# Substitutions in a minibinder against NADH dehydrogenase subunit C

The target was NADH dehydrogenase subunit C from Methanomassiliicoccales.

Target sequence: MSIHANDGAIEKIAERQSLENVRLATIITVDKGDGNLELIYVLDVNGALTSINCEFPQDQELASLSSVFAGAENMEREIIDLMGIRFEGIRGGLFLEPGSSIIAPLRKQPLGVK

Starting binder: GYEYINISVNGYFWDKILKMKTKKEAKKYFDKNIEKYVKLTIEIAKELGLITEEEKEEFIKEALELKKFMFKRLLN

Predicted starting complex, target first:
Amino acid sequence: MSIHANDGAIEKIAERQSLENVRLATIITVDKGDGNLELIYVLDVNGALTSINCEFPQDQELASLSSVFAGAENMEREIIDLMGIRFEGIRGGLFLEPGSSIIAPLRKQPLGVK
Amino acid sequence: GYEYINISVNGYFWDKILKMKTKKEAKKYFDKNIEKYVKLTIEIAKELGLITEEEKEEFIKEALELKKFMFKRLLN
Repeated sequence: MSIHANDGAIEKIAERQSLENVRLATIITVDKGDGNLELIYVLDVNGALTSINCEFPQDQELASLSSVFAGAENMEREIIDLMGIRFEGIRGGLFLEPGSSIIAPLRKQPLGVK
Repeated sequence: GYEYINISVNGYFWDKILKMKTKKEAKKYFDKNIEKYVKLTIEIAKELGLITEEEKEEFIKEALELKKFMFKRLLN
């Protein structure tokens, strides 16, 4: 098992879910344009929205939240295909053809603020 | 400045689509529900300060186009 940038976020989410009524509302992924991305896990805790954030380098594989919330898998597969990042144990290619030249279309291959 | 943002729709939305028995049923479900899900997720992004109220309609339009593209490829 590798250590991942989002391990702490997943641990916090799992702890919260063990203590309260928690639903995973969405996962937001932001390309910050500087070689780093941000994951924002948006939770519905007892009817109120809250978020847990982590920042990570674009080359780093992340841990999957799917062991805590099965619904995270398809959210993560969206992110793999559209943002070009990797989640351990989660296969991409759900929305893009294998061998396609279309890779991470939401990642305009940023060179900063150009 | 502009940032590239993906907001995943409810994960069970795609799971439901994938379990539909026919392409016709999947398209009907997608057409009926996708706008609601996109609007809800964009509203969340606004509440978190990632987009402004002024930008909201542009993001909804772009997200709908992207999800329609994803749906089309999912069925083909």

None of these binders was made or assayed, so all structures and binding effects are computed predictions.

## Candidate 1

Aspartate 15, which grazed target Asn74 from the binder's first helix, was changed to glutamate. The substitution was predicted to be neutral, and the starting design remained the parent. Glu15 also only grazed Asn74, and although binder Phe69 settled against target Leu96 and Ile102, this brought no net gain.

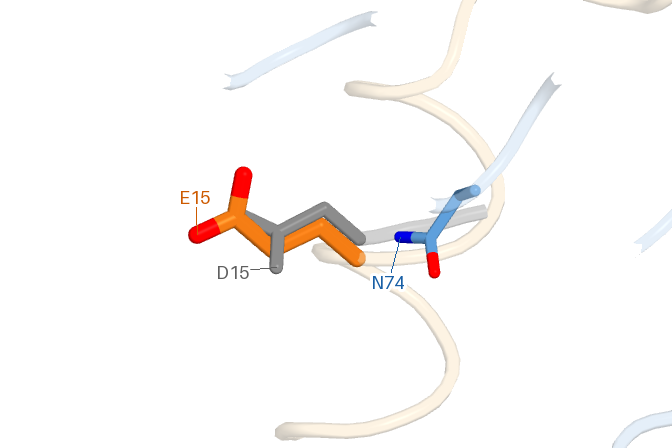
Aspartate 15 to glutamate near target Asn74, with the old side chain gray, the new one orange and target residues blue. The close-ups each come from a single predicted structure, whose polar contacts are dashed; the text counts only contacts that most of the models share.

## Candidate 2

This candidate combined isoleucine 7 to proline, lysine 67 to arginine and phenylalanine 69 to lysine. Ile7, in the binder's strand, had rested on target Ile28. In the third helix, Lys67 had formed a salt bridge with target Glu78, and Phe69 had brushed target Leu96 and Ile102.

The combination was predicted to be strongly beneficial and became the parent. Pro7 and Arg67 kept their predecessors' contacts, while Lys69 only skimmed Ile102. Binder Trp14 gained target Leu94, and binder Met70 traded target Glu78 for Leu96. Proline may have stiffened the strand, or arginine engaged the carboxylate better, but neither was tried alone.

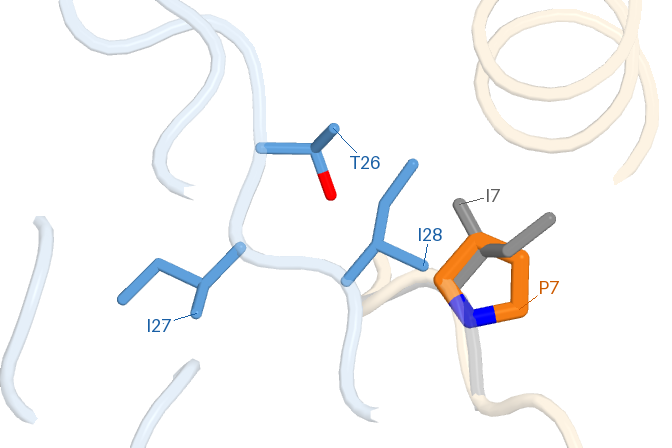
Isoleucine 7 to proline beside target Thr26, Ile27 and Ile28.

## Candidate 3

Isoleucine 44 was changed to valine and arginine 73 to tryptophan. From the second helix, Ile44 had packed against target Thr26, Val42 and Leu49, while Arg73 had lain lightly along the target loop around Phe95.

The prediction was strongly deleterious, so the parent stayed. Val44 reached only Val42, whereas Trp73 packed against Leu96 and Ile102. The shorter valine probably left a hydrophobic patch underfilled, though the tryptophan could have contributed.

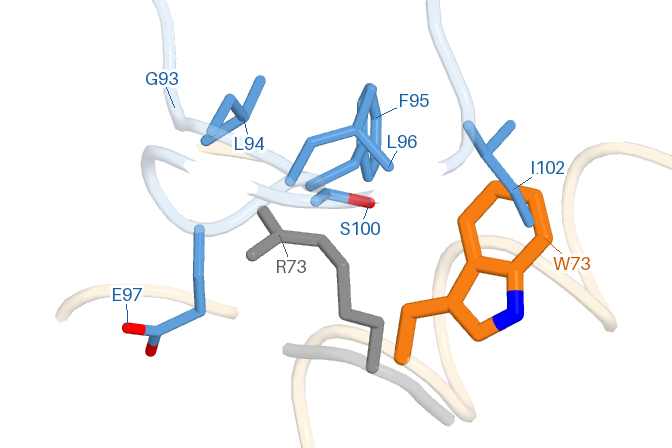
Arginine 73 to tryptophan beside target Phe95, Leu96, Glu97 and Ile102.

## Candidate 4

The substitutions were leucine 18 to serine, glutamate 47 to tyrosine and arginine 67 to methionine. Leu18 had covered target Leu94, Glu47 had brushed target Leu49, and Arg67 had paired with target Glu78.

Together they were predicted to be strongly deleterious and were dropped. No reliable binding pose emerged. Removing a hydrophobic contact and a salt bridge at once is a plausible cause.

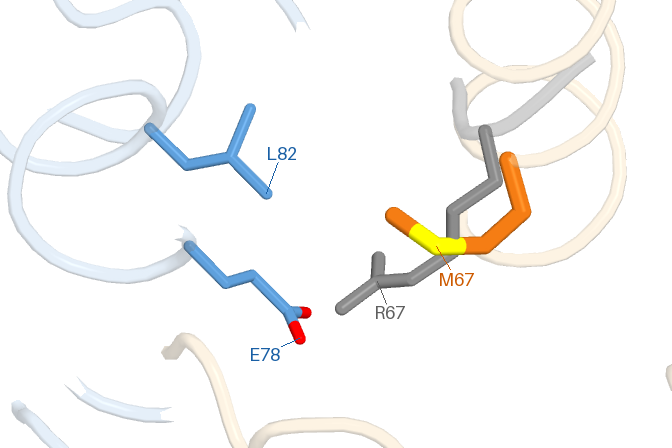
Arginine 67 to methionine near target Glu78 and Leu82.

## Candidate 5

Here leucine 48 became lysine, methionine 70 leucine and arginine 73 phenylalanine. Leu48 had sat against target Val42 and Met70 against target Phe95 and Leu96, with Arg73 skimming the same loop.

This set, predicted to be strongly deleterious, was discarded. The binder could not be placed with confidence. A charge facing Val42, or a branched side chain replacing the flexible methionine, might have spoiled the packing.

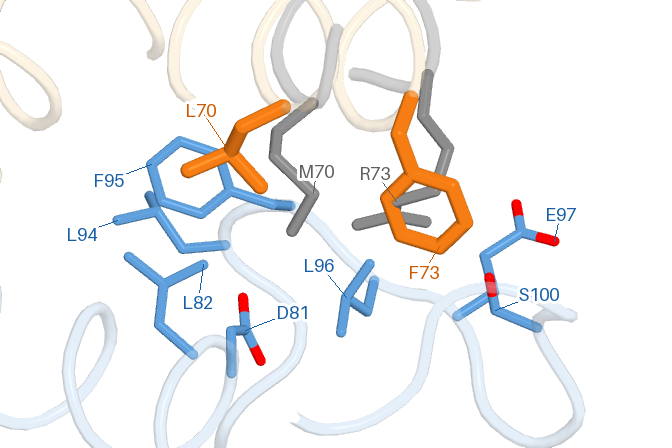
Arginine 73 to phenylalanine and methionine 70 to leucine, laid onto the parent's pose near target Leu82, Phe95 and Leu96.

## Candidate 6

Aspartate 15, at the margin of target Asn74, was changed to asparagine. The predicted effect was deleterious, and the parent was kept. Asn15 made the same faint contact, so contacts did not explain the result. Since glutamate had been tolerated, the negative charge may have mattered.

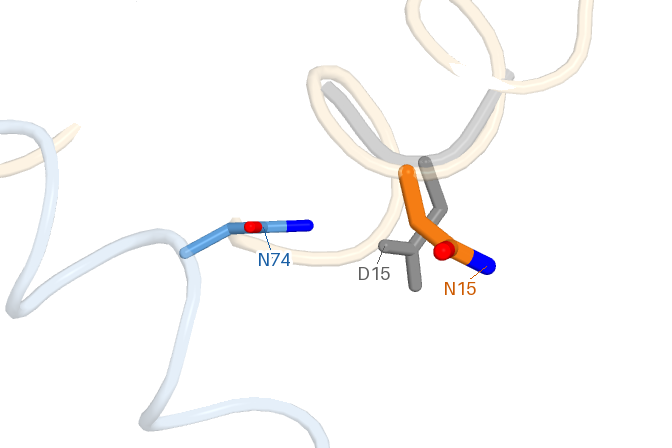
Aspartate 15 to asparagine near target Asn74.

## Candidate 7

Asparagine 6 was changed to arginine. This strand residue had hydrogen-bonded to target Thr29, backbone to backbone, and packed against target Met83 and Leu106.

Arginine was predicted to be deleterious and was not retained. It preserved those contacts and added a hydrogen bond to the Leu106 backbone. Binder Glu3 gained a salt bridge to target Lys32, while binder Met70 lost target Leu96. Perhaps the long, charged side chain cost more to accommodate than its new bond returned.

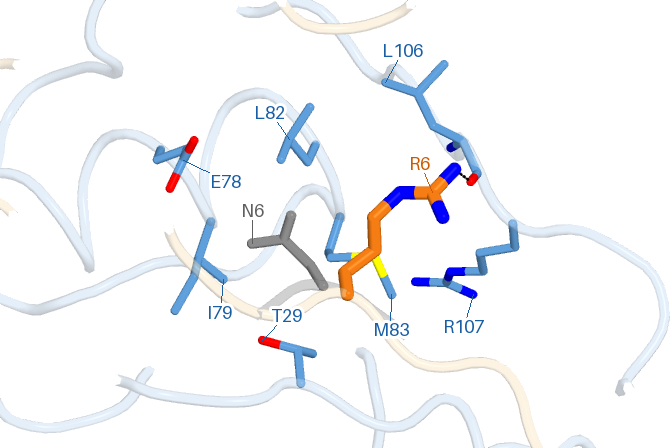
Asparagine 6 to arginine among target Thr29, Met83 and Leu106.

## Candidate 8

Tyrosine 4 was changed to glycine. Lying just before the binder's strand, it had made a backbone hydrogen bond with target Asp31 and leaned on target Lys108.

Removing the ring was predicted to be beneficial, and this candidate became the parent. Gly4 kept the Asp31 bond, and binder Glu3 took over the packing against Lys108. The position seemed to contribute through its backbone, which glycine may have allowed to settle more comfortably.

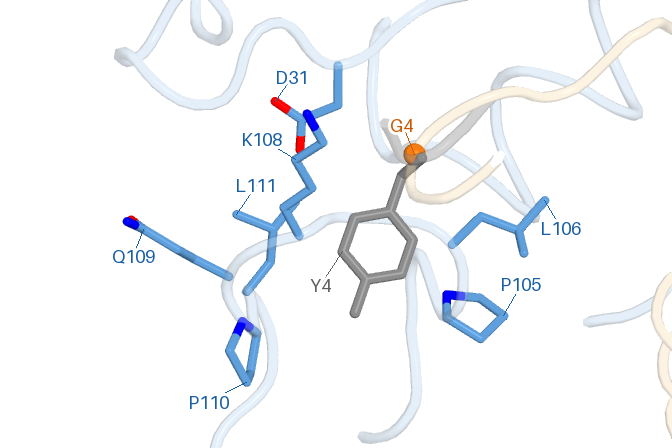
Tyrosine 4 to glycine near target Asp31, Leu106 and Lys108.

## Candidate 9

This candidate carried aspartate 15 to asparagine, isoleucine 42 to threonine and glutamate 47 to lysine. Asp15 and Glu47 had grazed target Asn74 and Leu49 respectively, and Ile42 had no persistent target contact.

The net prediction was neutral, leaving the parent in place. Contacts at these positions were unchanged, but binder Asn6 gained a hydrogen bond to target Glu78 and binder Arg73 packed against target Ile102. Another substitution may have offset the cost seen earlier for Asn15.

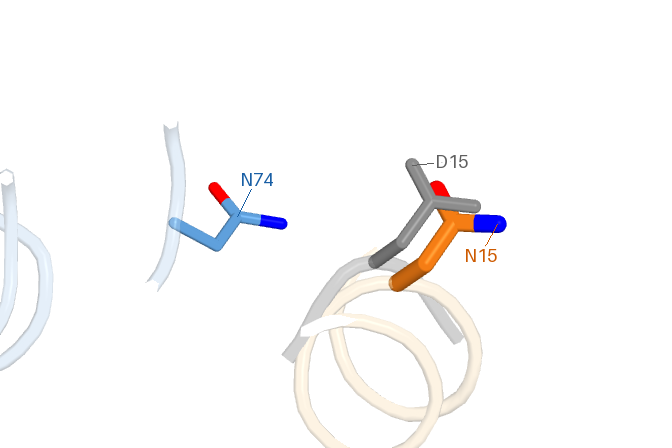
Aspartate 15 to asparagine beside target Asn74.

## Candidate 10

Glutamate 3 to proline was combined with aspartate 15 to asparagine and glutamate 47 to lysine. Glu3 had packed against target Lys108, while the other two had brushed target Asn74 and Leu49.

These were predicted to be deleterious and were not carried forward. Pro3 only skimmed Lys108, binder Tyr2 gained target Leu106, and the other light contacts persisted. Asn15, unfavorable alone, may have accounted for the decline.

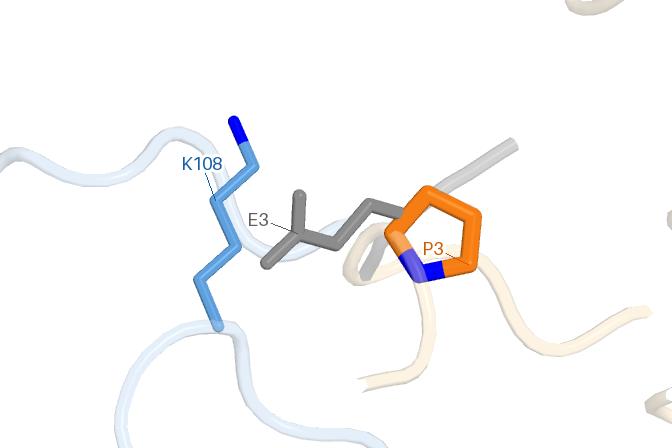
Glutamate 3 to proline near target Lys108.

## Candidate 11

The substitutions were glycine 4 to tyrosine, asparagine 6 to tyrosine and alanine 45 to tryptophan. Gly4 and Asn6 had bonded to the backbone of target Asp31 and Thr29, Asn6 had also contacted target Met83 and Leu106, and Ala45 had lightly met target Ile28.

A strongly deleterious effect was predicted, and the parent stood. There was no dependable pose to inspect, but large rings replacing small residues could have crowded the strand pairing.

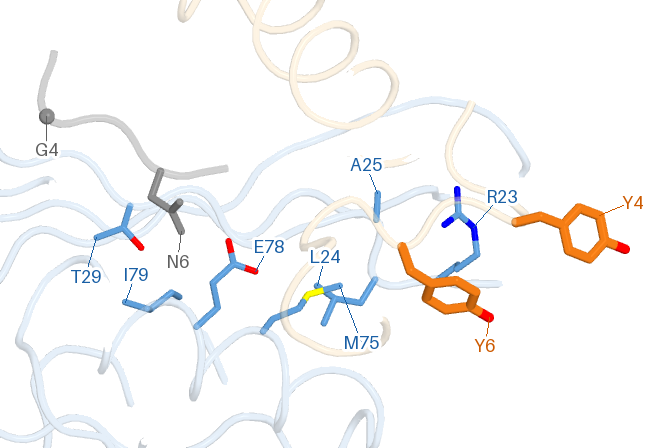
Asparagine 6 to tyrosine and glycine 4 to tyrosine, laid onto the parent's pose, with target Thr29, Met75, Glu78 and Ile79.

## Candidate 12

Glutamate 3 to proline was now joined by isoleucine 42 to threonine and glutamate 65 to lysine. Only Glu3 had made a lasting contact, with target Lys108.

Predicted to be beneficial, this combination became the parent. Pro3 brushed target Leu106 and Lys108, while Thr42 and Lys65 formed no stable contacts. Binder Trp14 lost target Leu94, and binder Asn6 gained a hydrogen bond to target Glu78. That bond had also appeared with Thr42 in candidate 9, suggesting an indirect effect, though Thr42 was never isolated.

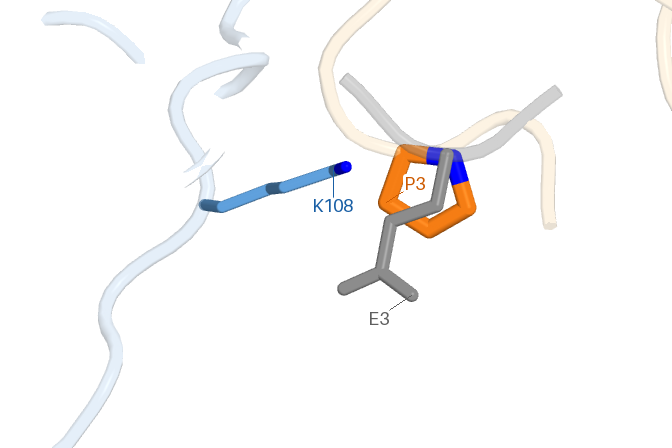
Glutamate 3 to proline beside target Lys108.

## Candidate 13

Leucine 50 was changed to methionine and arginine 67 to lysine. From a binder loop, Leu50 had packed against target Ile28, Val30 and Ile40, while Arg67 had bridged to target Glu78.

The pair was predicted to be strongly deleterious and was set aside. Both new residues kept those partners, but binder Asn6 lost its bond to Glu78. That seems little to explain so large a decline; leucine's shape or arginine's broader hydrogen bonding may also have mattered.

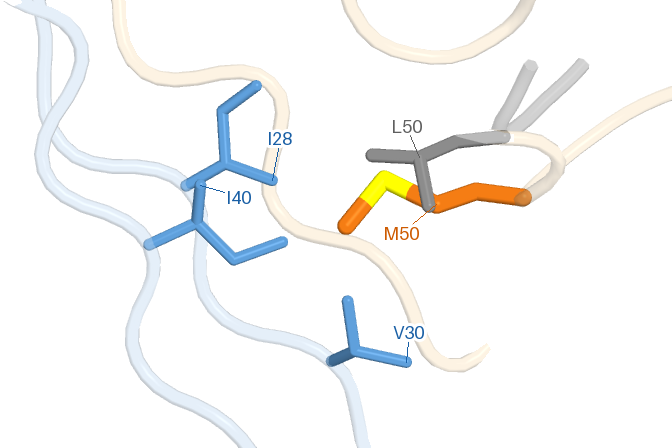
Leucine 50 to methionine against target Ile28, Val30 and Ile40.

## Candidate 14

Leucine 66, which rested on target Leu82 and Leu106 from the third helix, was changed to phenylalanine. This was predicted to be deleterious, so leucine stayed. Phe66 kept both partners and added target Pro105, and binder Trp14 regained target Leu94. Despite the added contacts, the rigid ring may have fitted less well.

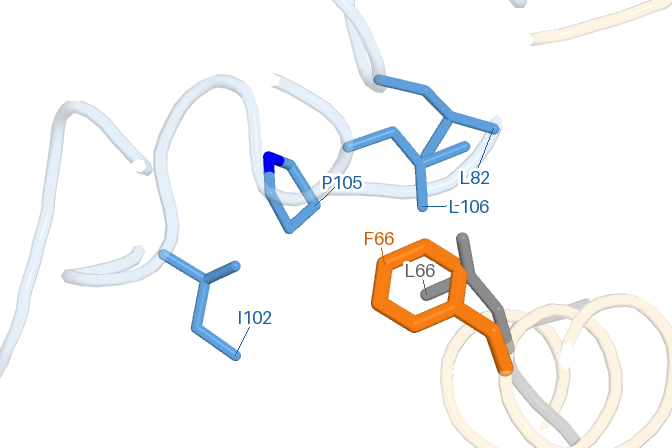
Leucine 66 to phenylalanine among target Leu82, Pro105 and Leu106.

## Candidate 15

Two loop residues changed, asparagine 10 to proline and threonine 22 to serine. Asn10 had grazed target Met75, and Thr22 had no regular contact.

The prediction was beneficial, and both substitutions entered the parent. Pro10 lightly touched target Ala25 and Met75, while Ser22 gained no contact. The interface changed too little to explain the gain, although proline might have steadied the loop following the strand.

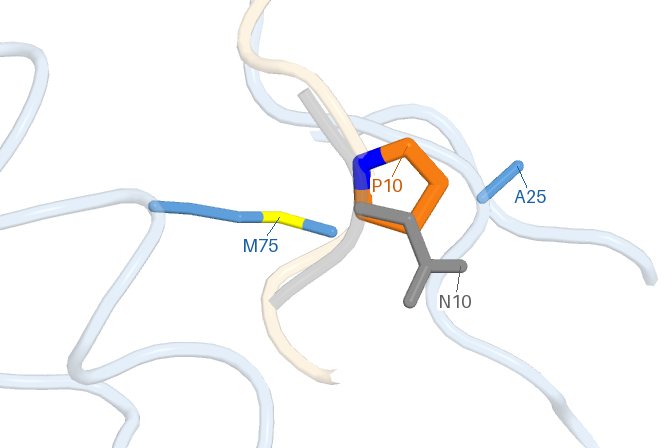
Asparagine 10 to proline near target Ala25 and Met75.

## Candidate 16

This candidate combined proline 10 to leucine, arginine 67 to asparagine and methionine 70 to isoleucine. Pro10 had skimmed target Ala25 and Met75, Arg67 had paired with target Glu78, and Met70 had packed against target Glu78, Leu82 and Phe95.

It was predicted to be strongly deleterious and went no further. The bound arrangement was too uncertain to read. Asparagine cannot form a salt bridge, and isoleucine probably lacked methionine's reach.

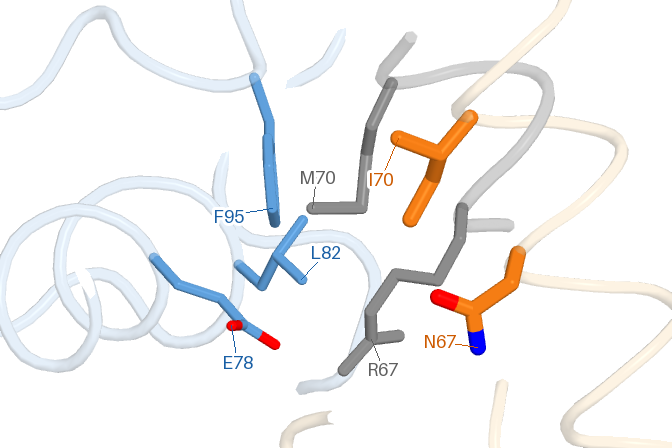
Methionine 70 to isoleucine and arginine 67 to asparagine near target Glu78, Leu82 and Phe95.

## Candidate 17

Serine 8 was changed to arginine. Just past the binder's strand, it had hydrogen-bonded to target Thr26, Ile27 and Met75, largely through backbone atoms, and packed against Met75.

For this substitution the prediction was strongly deleterious, and serine was kept. Arg8 packed against Met75 and Glu78 and formed a salt bridge with the latter, but the serine's hydrogen bonds vanished. Binder Trp14, Leu18 and Ile44 lost target Asn74, Leu94 and Thr26 respectively, though binder Leu48 gained target Ile40. The site probably had room only for a small side chain.

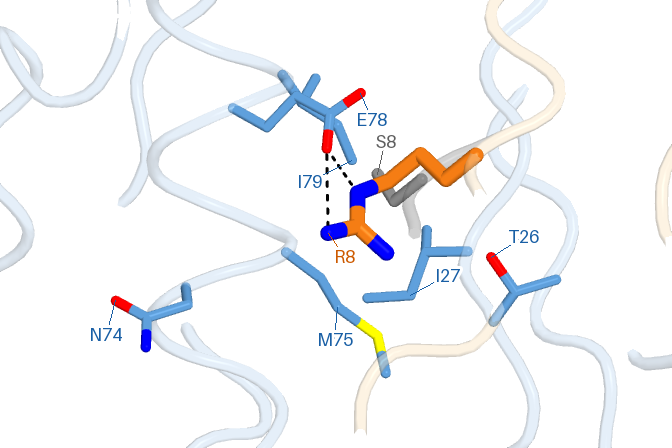
Serine 8 to arginine among target Thr26, Ile27, Met75 and Glu78.

## Candidate 18

Methionine 70, nestled against target Glu78, Leu82 and Phe95, was changed to tyrosine. Tyrosine was predicted to be deleterious and was not adopted. It kept Phe95 and reached Leu96, but left Glu78 and Leu82. Binder Leu74 lost target Leu94, while binder Trp14 gained it and binder Arg67 gained Phe95. A slender, flexible chain apparently spanned the target's helix and loop better.

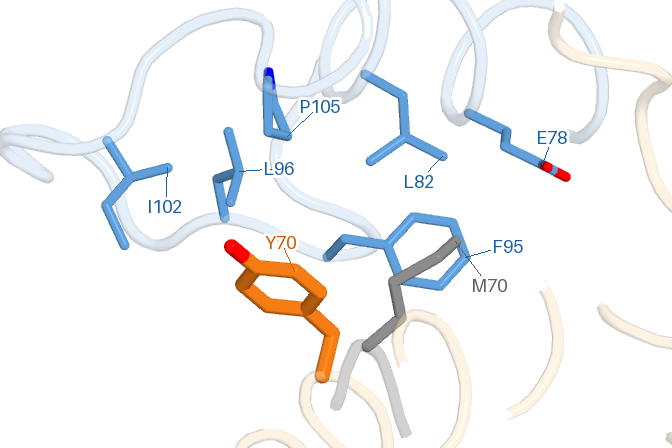
Methionine 70 to tyrosine near target Glu78, Leu82, Phe95 and Leu96.

## Candidate 19

The substitutions were glycine 4 to tyrosine, serine 8 to proline and arginine 67 to lysine. Gly4 had bonded to the backbone of target Asp31 and Leu106, Ser8 to target Thr26, Ile27 and Met75, and Arg67 had paired with target Glu78.

The combination was predicted to be strongly deleterious, and the parent was unchanged. Lys67 kept the salt bridge, but Tyr4 merely packed against Leu106 and Pro8 had no lasting contact. Binder Asn6, Pro7 and Trp14 lost target Glu78, Ile28 and Asn74 respectively. The strand pairing appeared to loosen at both ends, plausibly in part because proline has neither a backbone NH nor a hydroxyl.

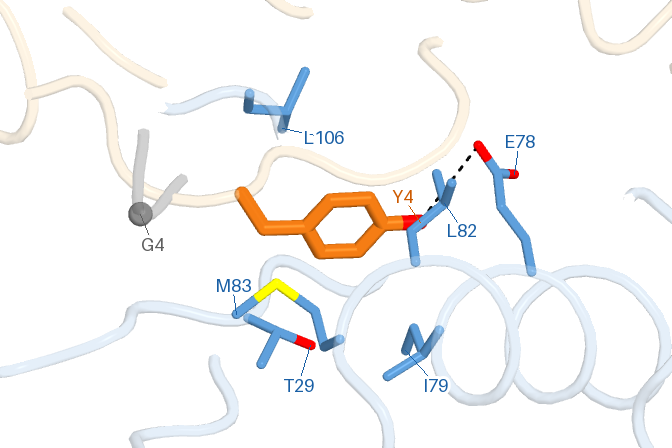
Glycine 4 to tyrosine, with the parent laid onto the new pose, and target Thr29, Leu82, Met83 and Leu106 drawn.

## The final design

Candidate 15 was the best overall, carrying the substitutions from candidates 2, 8, 12 and 15. It was predicted to be a large improvement on the start, with a confidently modelled interface.

Final binder: GYPGINPSVPGYFWDKILKMKSKKEAKKYFDKNIEKYVKLTTEIAKELGLITEEEKEEFIKEALKLRKKMFKRLLN

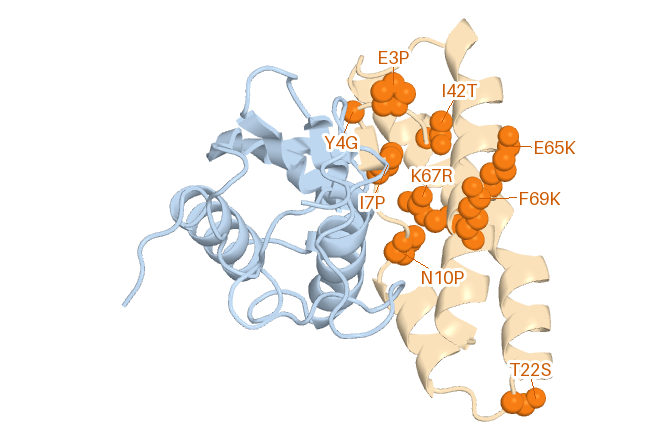
The final complex, with the target pale blue, the binder pale orange and side chains that differ from the start as orange spheres.

## What the target wanted

The predictions favored a binder segment paired along the target strand from Thr26 to Asp31, with compact side chains: Gly4, Asn6, Pro7 and especially Ser8. Target Glu78 was the polar hub, engaging binder Asn6, Trp14, Arg67 and the backbone of Val9. Arginine seemed preferable at position 67, although it was only ever changed alongside other residues.

Around these bonds, the models favored well-fitted hydrophobic side chains. Binder Ile44 and Leu50 covered the target's strands, Leu66 and Met70 met target Leu82, and Trp14, Leu18, Met70 and Leu74 lay against the target loop at Leu94 and Phe95. At the periphery, an acidic residue was favored over asparagine at binder position 15.

The predictions argued against arginine at binder positions 6 and 8 and aromatic rings at 4, 66 and 70, and, less directly, against proline at 8 or a shorter side chain at 44. Added contacts were often accompanied by a poorer prediction, and the favored designs were those that preserved the backbone pairing and the close packing around it.